The binder covers a largely helical surface of the target, an HTH arsR-type domain-containing protein from Alphaproteobacteria. Histidines and arginines give much of this surface a polar, basic character, and small residues and a few aliphatic side chains lie among them.

Target sequence: MKLEQAAKQLEALGNPTRLKLYRILVRAGEAGKPVGTLQENLGIAASTLSHHLHRLILTGLVSQERQATTLICRANYPIMRDLVGFLADECCADAASNPAAGEAAA

The starting design is an 80-residue minibinder: NNMTRAELLAELERLAERLFDLLAERYEDRGNGDEYARRSDAVADIVESMAASGTPAEVRAEVEFFERAVRRLERLNAAQ

Predicted complex (target, then binder):
């Protein structure tokens, strides 16, 4: 995952309404949620919900699929895991590179 | 002048829907996703703020601002 990609994903999640929306989709699992259900849960205008979904879709964190007359929204779990992994990657690496510890092992 | 708070909010939301389309056409469709993101989030923030706690006078002022923004973007997009 590239730094610029991760920054755009974090920026999209850095909105309280979008973060709430995203967590609803994460809890929904592979089944996802209909757009109408999301609107009811969030209590916001339809145009505003469409905007927030669009922002998340642009980053790859969310996908939509048309099923008949209904739009189903889903979190993209591989992308979510990649983002979390990017943040945690190389945790404490500079602290773990203690020269004294390496010399003792040698 | 004779619109209720609820009617003003409905108008603000209608204008916001139009603004999202115009901003996508002006910025996102032309590869300027960062500018689209900043401007479209500002629109959404205003709508949510007015819905939560805007007085009728405050909502009316934002409706007028959104009307001017719509006309400006329509002119800019038509000039292409």
């Amino acid at each position: 995952m590239k730094l610029e990609q991760a920054a755009k994903q974090l920026e999209a999640l850095g909105n309280p309404t979008r973060l709430k929306l995203y967590r609803i989709l994460v809890r929904a699992g592979e089944a996802g949620k209909p757009v109408g259900t999301l609107q009811e849960n969030l209590g916001i205008a339809a145009s505003t919900l469409s905007h927030h979904l669009h922002r998340l879709i642009l980053t790859g964190l969310v996908s939509q699929e048309r099923q008949a007359t209904t739009l189903i929204c889903r979190a993209n779990y591989p992308i979510m895991r990649d983002l979390v992994g990017f943040l945690a990657d190389e945790c404490c690496a500079d602290a773990a590179s203690n020269p004294a510890a390496g010399e003792a092992a040698a | 002048n004779n619109m209720t708070r609820a009617e003003l909010l409905a108008e603000l939301e209608r204008l916001a829907e139009r603004l999202f389309d115009l901003l996508a056409e002006r910025y996102e469709d032309r590869g300027n996703g960062d500018e689209y993101a900043r401007r479209s989030d500002a629109v959404a923030d205003i709508v949510e703020s007015m819905a939560a706690s805007g007085t009728p006078a405050e909502v009316r002022a934002e409706v007028e601002f959104f009307e001017r923004a719509v006309r400006r973007l329509e002119r800019l997009n038509a000039a292409q």

Its first helix lays E13 against target A45 and F20 against target S47 and H51, while E28 hydrogen bonds to target H54. Its second helix contributes Y36, D41, A44 and E48. All complexes described here are computed models, and the binding outcomes drawn from them are predictions rather than measurements. Each design is compared with the template, the best design up to that point.

The complex between the target and the D41E variant is predicted to be less tight than the starting complex. On helix 2, D41 forms salt bridges with target R18 and R55 and hydrogen bonds to H51. Glutamate keeps the charge but yields no reliable pose, suggesting that this network depends on side-chain length.

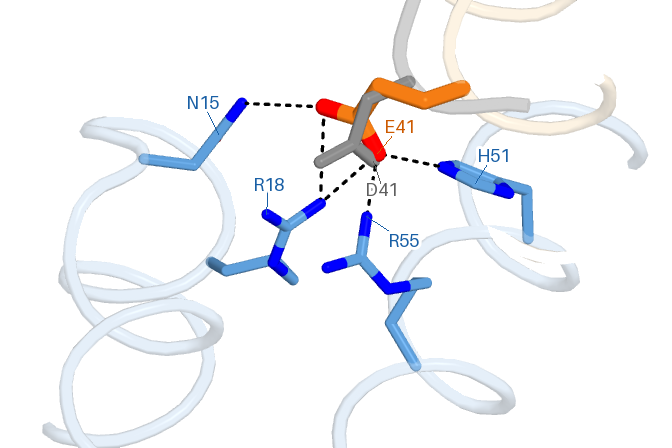
D41E beside target N15, R18, H51 and R55, with the old side chain in gray, the new one in orange and target residues in blue. Throughout, dashed lines are the polar contacts of just the one model drawn; only those that persist from model to model count as bonds in the text.

The F20I variant, modelled in complex with the target, is seemingly a weaker binder. The phenylalanine ring rests on target S47 and H51, and with isoleucine the binder's placement becomes uncertain. A shorter, branched side chain probably cannot replace that flat face.

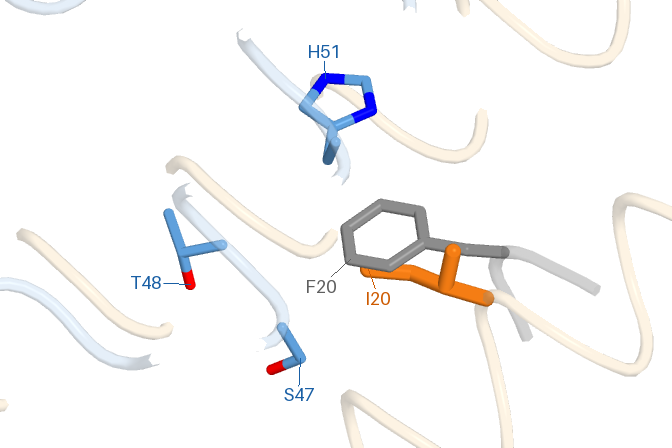
F20I with target S47, T48 and H51.

The A44H variant is expected to lose affinity for the target. A44, on helix 2, lies against target H51, where there may be little room for a ring. Crowding remains an inference, since the variant cannot be positioned with confidence.

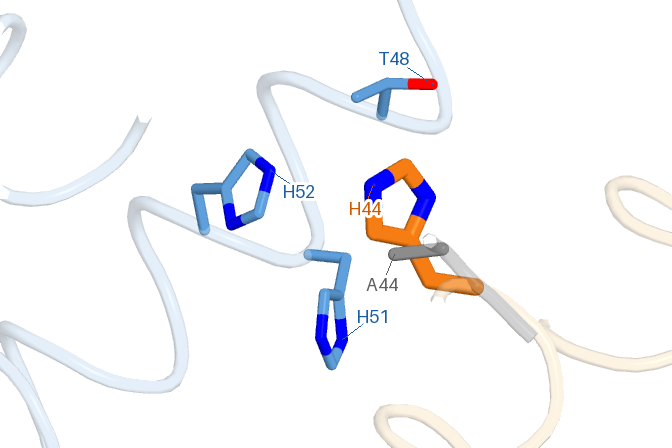
A44H with target T48, H51 and H52.

Judged against the template, still the starting design, E13D confers improved predicted binding. Aspartate preserves the packing on target A45 and adds hydrogen bonds to the backbone and side chain of S47. The shorter linker apparently sets the carboxylate at a suitable distance from these donors. E13D enters the template.

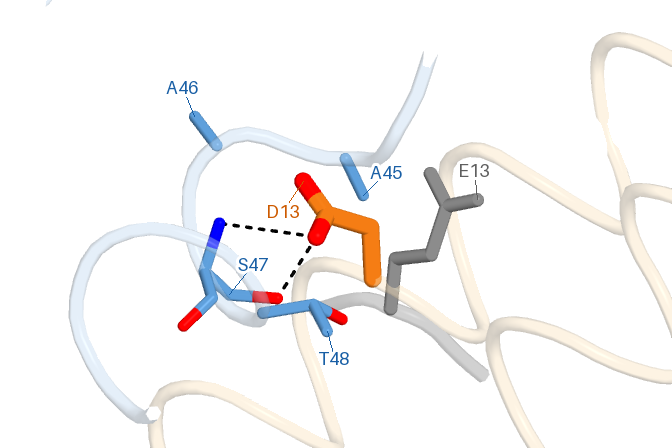
E13D with target A45, A46, S47 and T48.

Should D13V be adopted, the target is expected to be held more weakly. Valine could in principle pack against target A45, but its side chain cannot hydrogen bond to S47, and no dependable pose emerges. D13 stays.

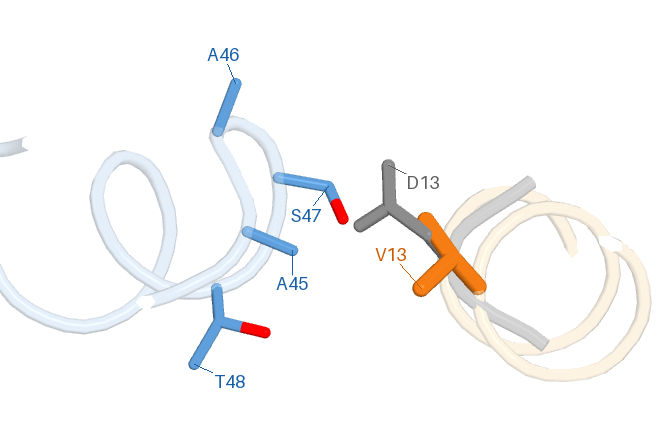
D13V with target A45, A46, S47 and T48.

Under E28L, computed binding to the target is better. This helix 1 position gives up its hydrogen bond and packing with target H54 and settles against target L58, a natural nonpolar partner. Binder D34 also acquires a salt bridge to target K8, so the benefit may be partly indirect. L28 is carried forward.

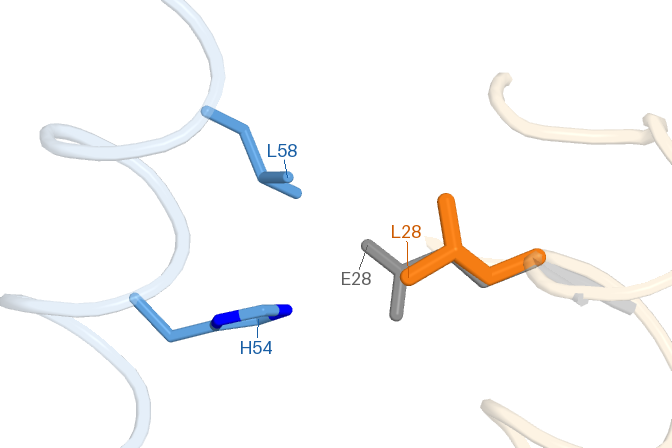
E28L with target H54 and L58.

The D34Y variant is predicted to bind less tightly than the template. D34, on helix 2, pairs with target K8 but also sits near the negative charge of target E11. Tyrosine removes both interactions and only grazes E11, which suggests that the salt bridge outweighs the repulsion.

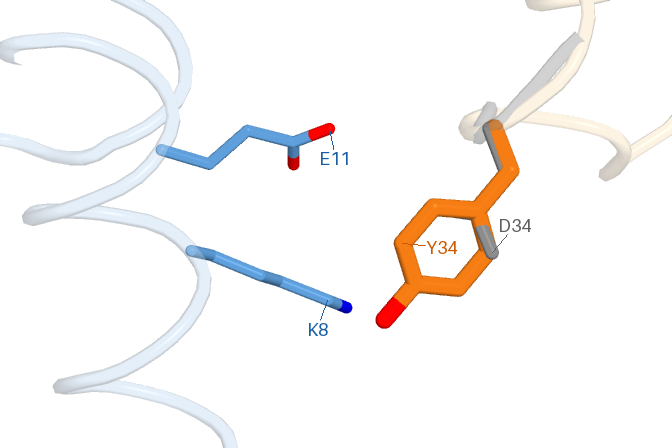
D34Y with target K8 and E11.

Modelled with the target, the A51V variant appears to be a stronger binder. Binder A51, on helix 2, has no persistent contact, whereas valine just reaches G43 in a target loop. So light a touch does not fully explain the gain. V51 joins the template.

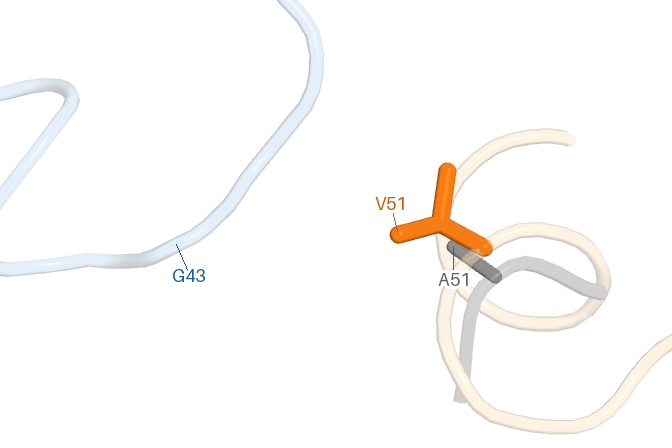
A51V with target G43.

The Y36E variant is expected to lose a great deal of affinity. Y36 packs against target H54 and hydrogen bonds to it, while glutamate leaves the binding mode unresolved. Even near basic target residues, a carboxylate seems a poor substitute for an aromatic ring.

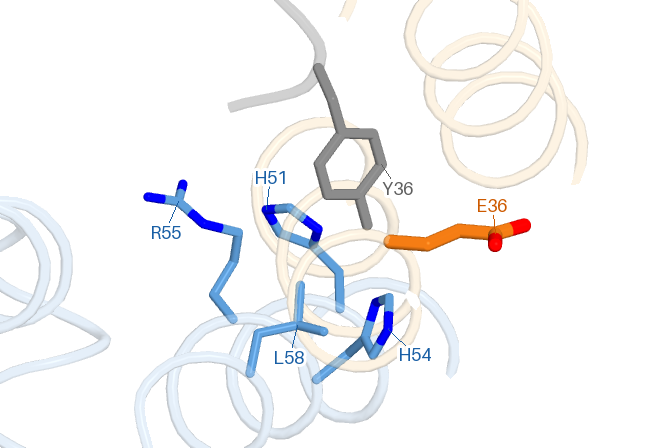
Y36E, laid onto the template's pose, with target H51, H54, R55 and L58.

Relative to the template, S40T confers greatly diminished binding in the model. S40, on helix 2, only brushes target H51 and R55. Threonine packs against H51, and packing of binder D13 on target A45, which varies between models, reappears. These added contacts do not explain the loss, although the extra methyl group may disturb a close fit.

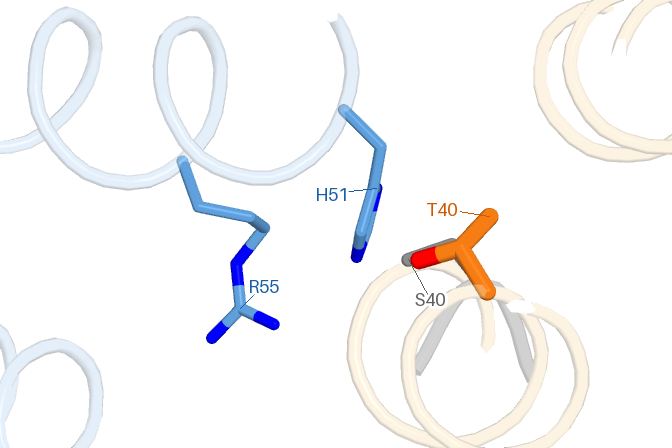
S40T with target H51 and R55.

If S40L is adopted, the target is predicted to be held far more weakly. Serine's light contacts give way to a complex with no trustworthy arrangement. Together with the threonine result, this implies that the space beside target H51 admits only a small side chain, and S40 remains.

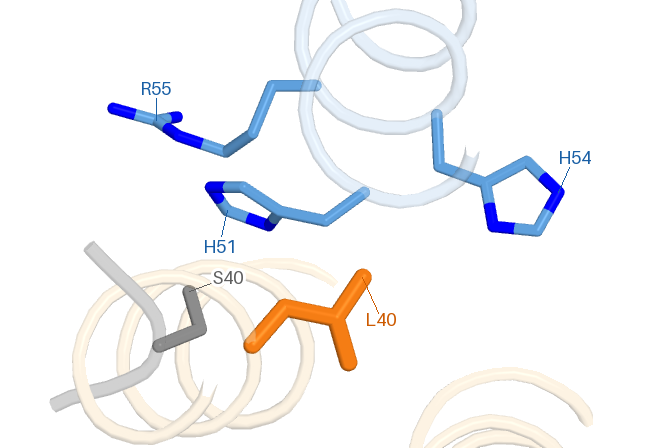
S40L with target H51, H54 and R55.

Under A37K, predicted binding is essentially unaffected. Alanine at this helix 2 position scarcely meets target E11 and R55, whereas lysine packs against both and forms a salt bridge with E11. The cost of desolvating and ordering a flexible side chain may cancel the benefit. The template keeps A37.

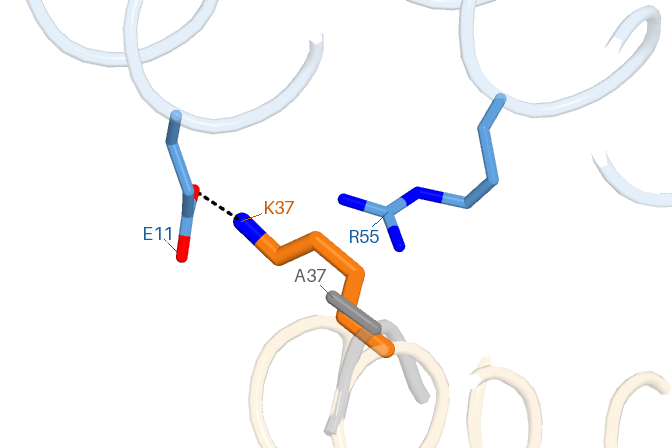
A37K with target E11 and R55.

The Y36W variant forms a tighter predicted complex than the template. Tryptophan forgoes the hydrogen bond to target H54 but extends the packing from H54 to R55 and L58, and binder D13 again rests on target A45. The broader ring plausibly buries more of this helical face. W36 is carried forward.

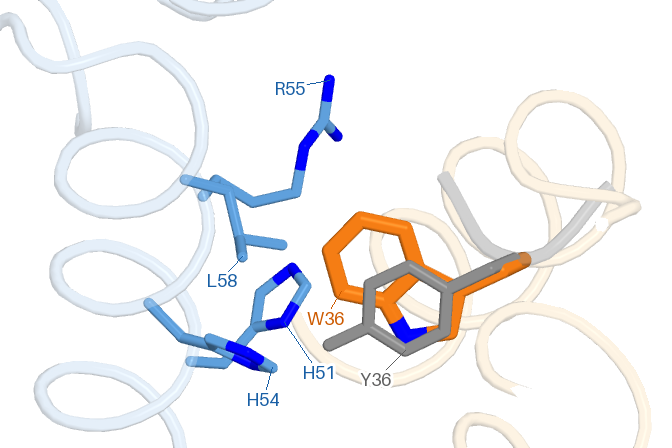
Y36W with target H51, H54, R55 and L58.

The E17A variant, in its modelled complex, seems a stronger binder. Both side chains at this helix 1 position merely skim target S47, so the contacts offer no explanation, though alanine's preference for helices may contribute. A17 becomes part of the template.

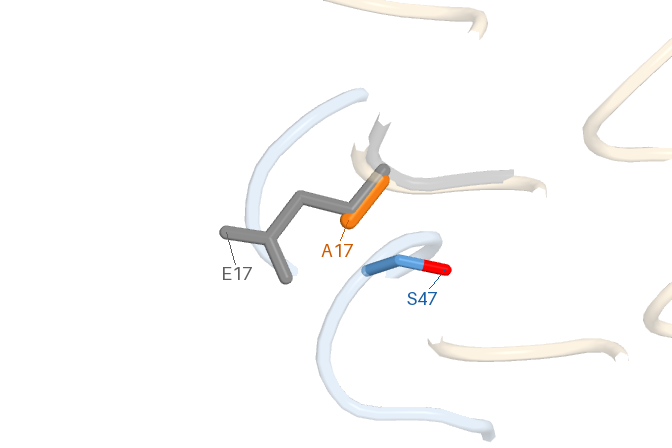
E17A with target S47.

The W36E variant is expected to suffer a large loss of affinity. Packing on target H54, R55 and L58 disappears, and glutamate finds no lasting partner. The binder also shifts, separating its L28 from target L58 and its D34 from target K8. The ring therefore appears to anchor the neighbouring contacts as well.

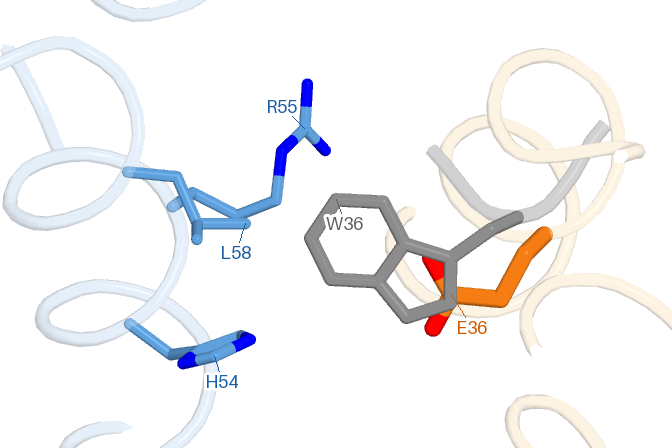
W36E with target H54, R55 and L58.

Judged against the template, W36Y confers diminished predicted binding. Tyrosine restores the hydrogen bond to target H54 and still packs there, but no longer covers R55 and L58. The loss is smaller than with glutamate, consistent with aromatic area mattering more here than polar bonding. W36 is retained.

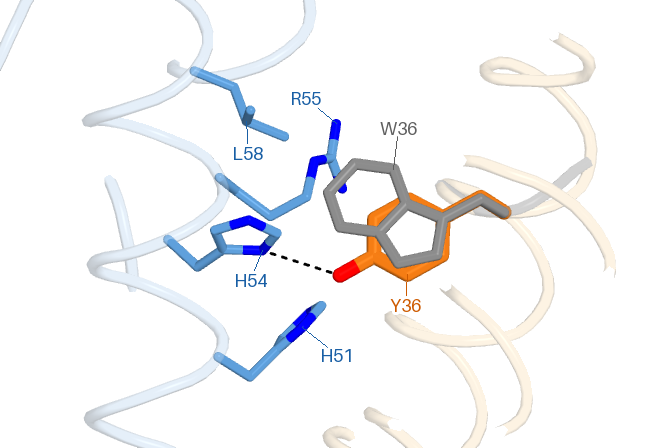
W36Y with target H51, H54, R55 and L58.

The best design overall combines E13D, E17A, E28L, Y36W and A51V. Its interface is modelled with confidence, and its predicted binding is far better than that of the starting design.

Final sequence: NNMTRAELLAELDRLAARLFDLLAERYLDRGNGDEWARRSDAVADIVESMVASGTPAEVRAEVEFFERAVRRLERLNAAQ

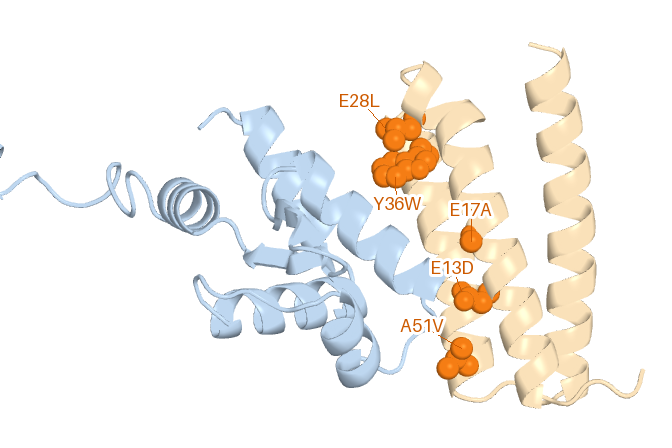
The whole final complex, with the target in pale blue, the binder in pale orange and the side chains that differ from the start as orange spheres.

The predictions favor a binder that covers the target helix from S47 to L58 with aromatic and aliphatic side chains: phenylalanine at binder position 20 against target S47 and H51, tryptophan at 36 across H54, R55 and L58, and leucine at 28 against L58. Around these they favor short acidic side chains, with binder D13 at target S47, D34 at K8, and D41 at R18, H51 and R55. Binder E48 hydrogen bonds to target T17 and H52, although no alternative is tested there. Alanine at binder position 17 and valine at 51 are also preferred, for less evident reasons.

The models disfavor added bulk at binder positions 40 and 44, both facing target H51, and the longer glutamate in place of aspartate at 13 or 41. They also disfavor replacing the carboxylate at 13 or 34 with the uncharged side chains tried, or losing the ring at 20 or, above all, at 36. An added contact alone does not ensure better predicted binding, which seems to depend on how well each side chain's size and reach match its site.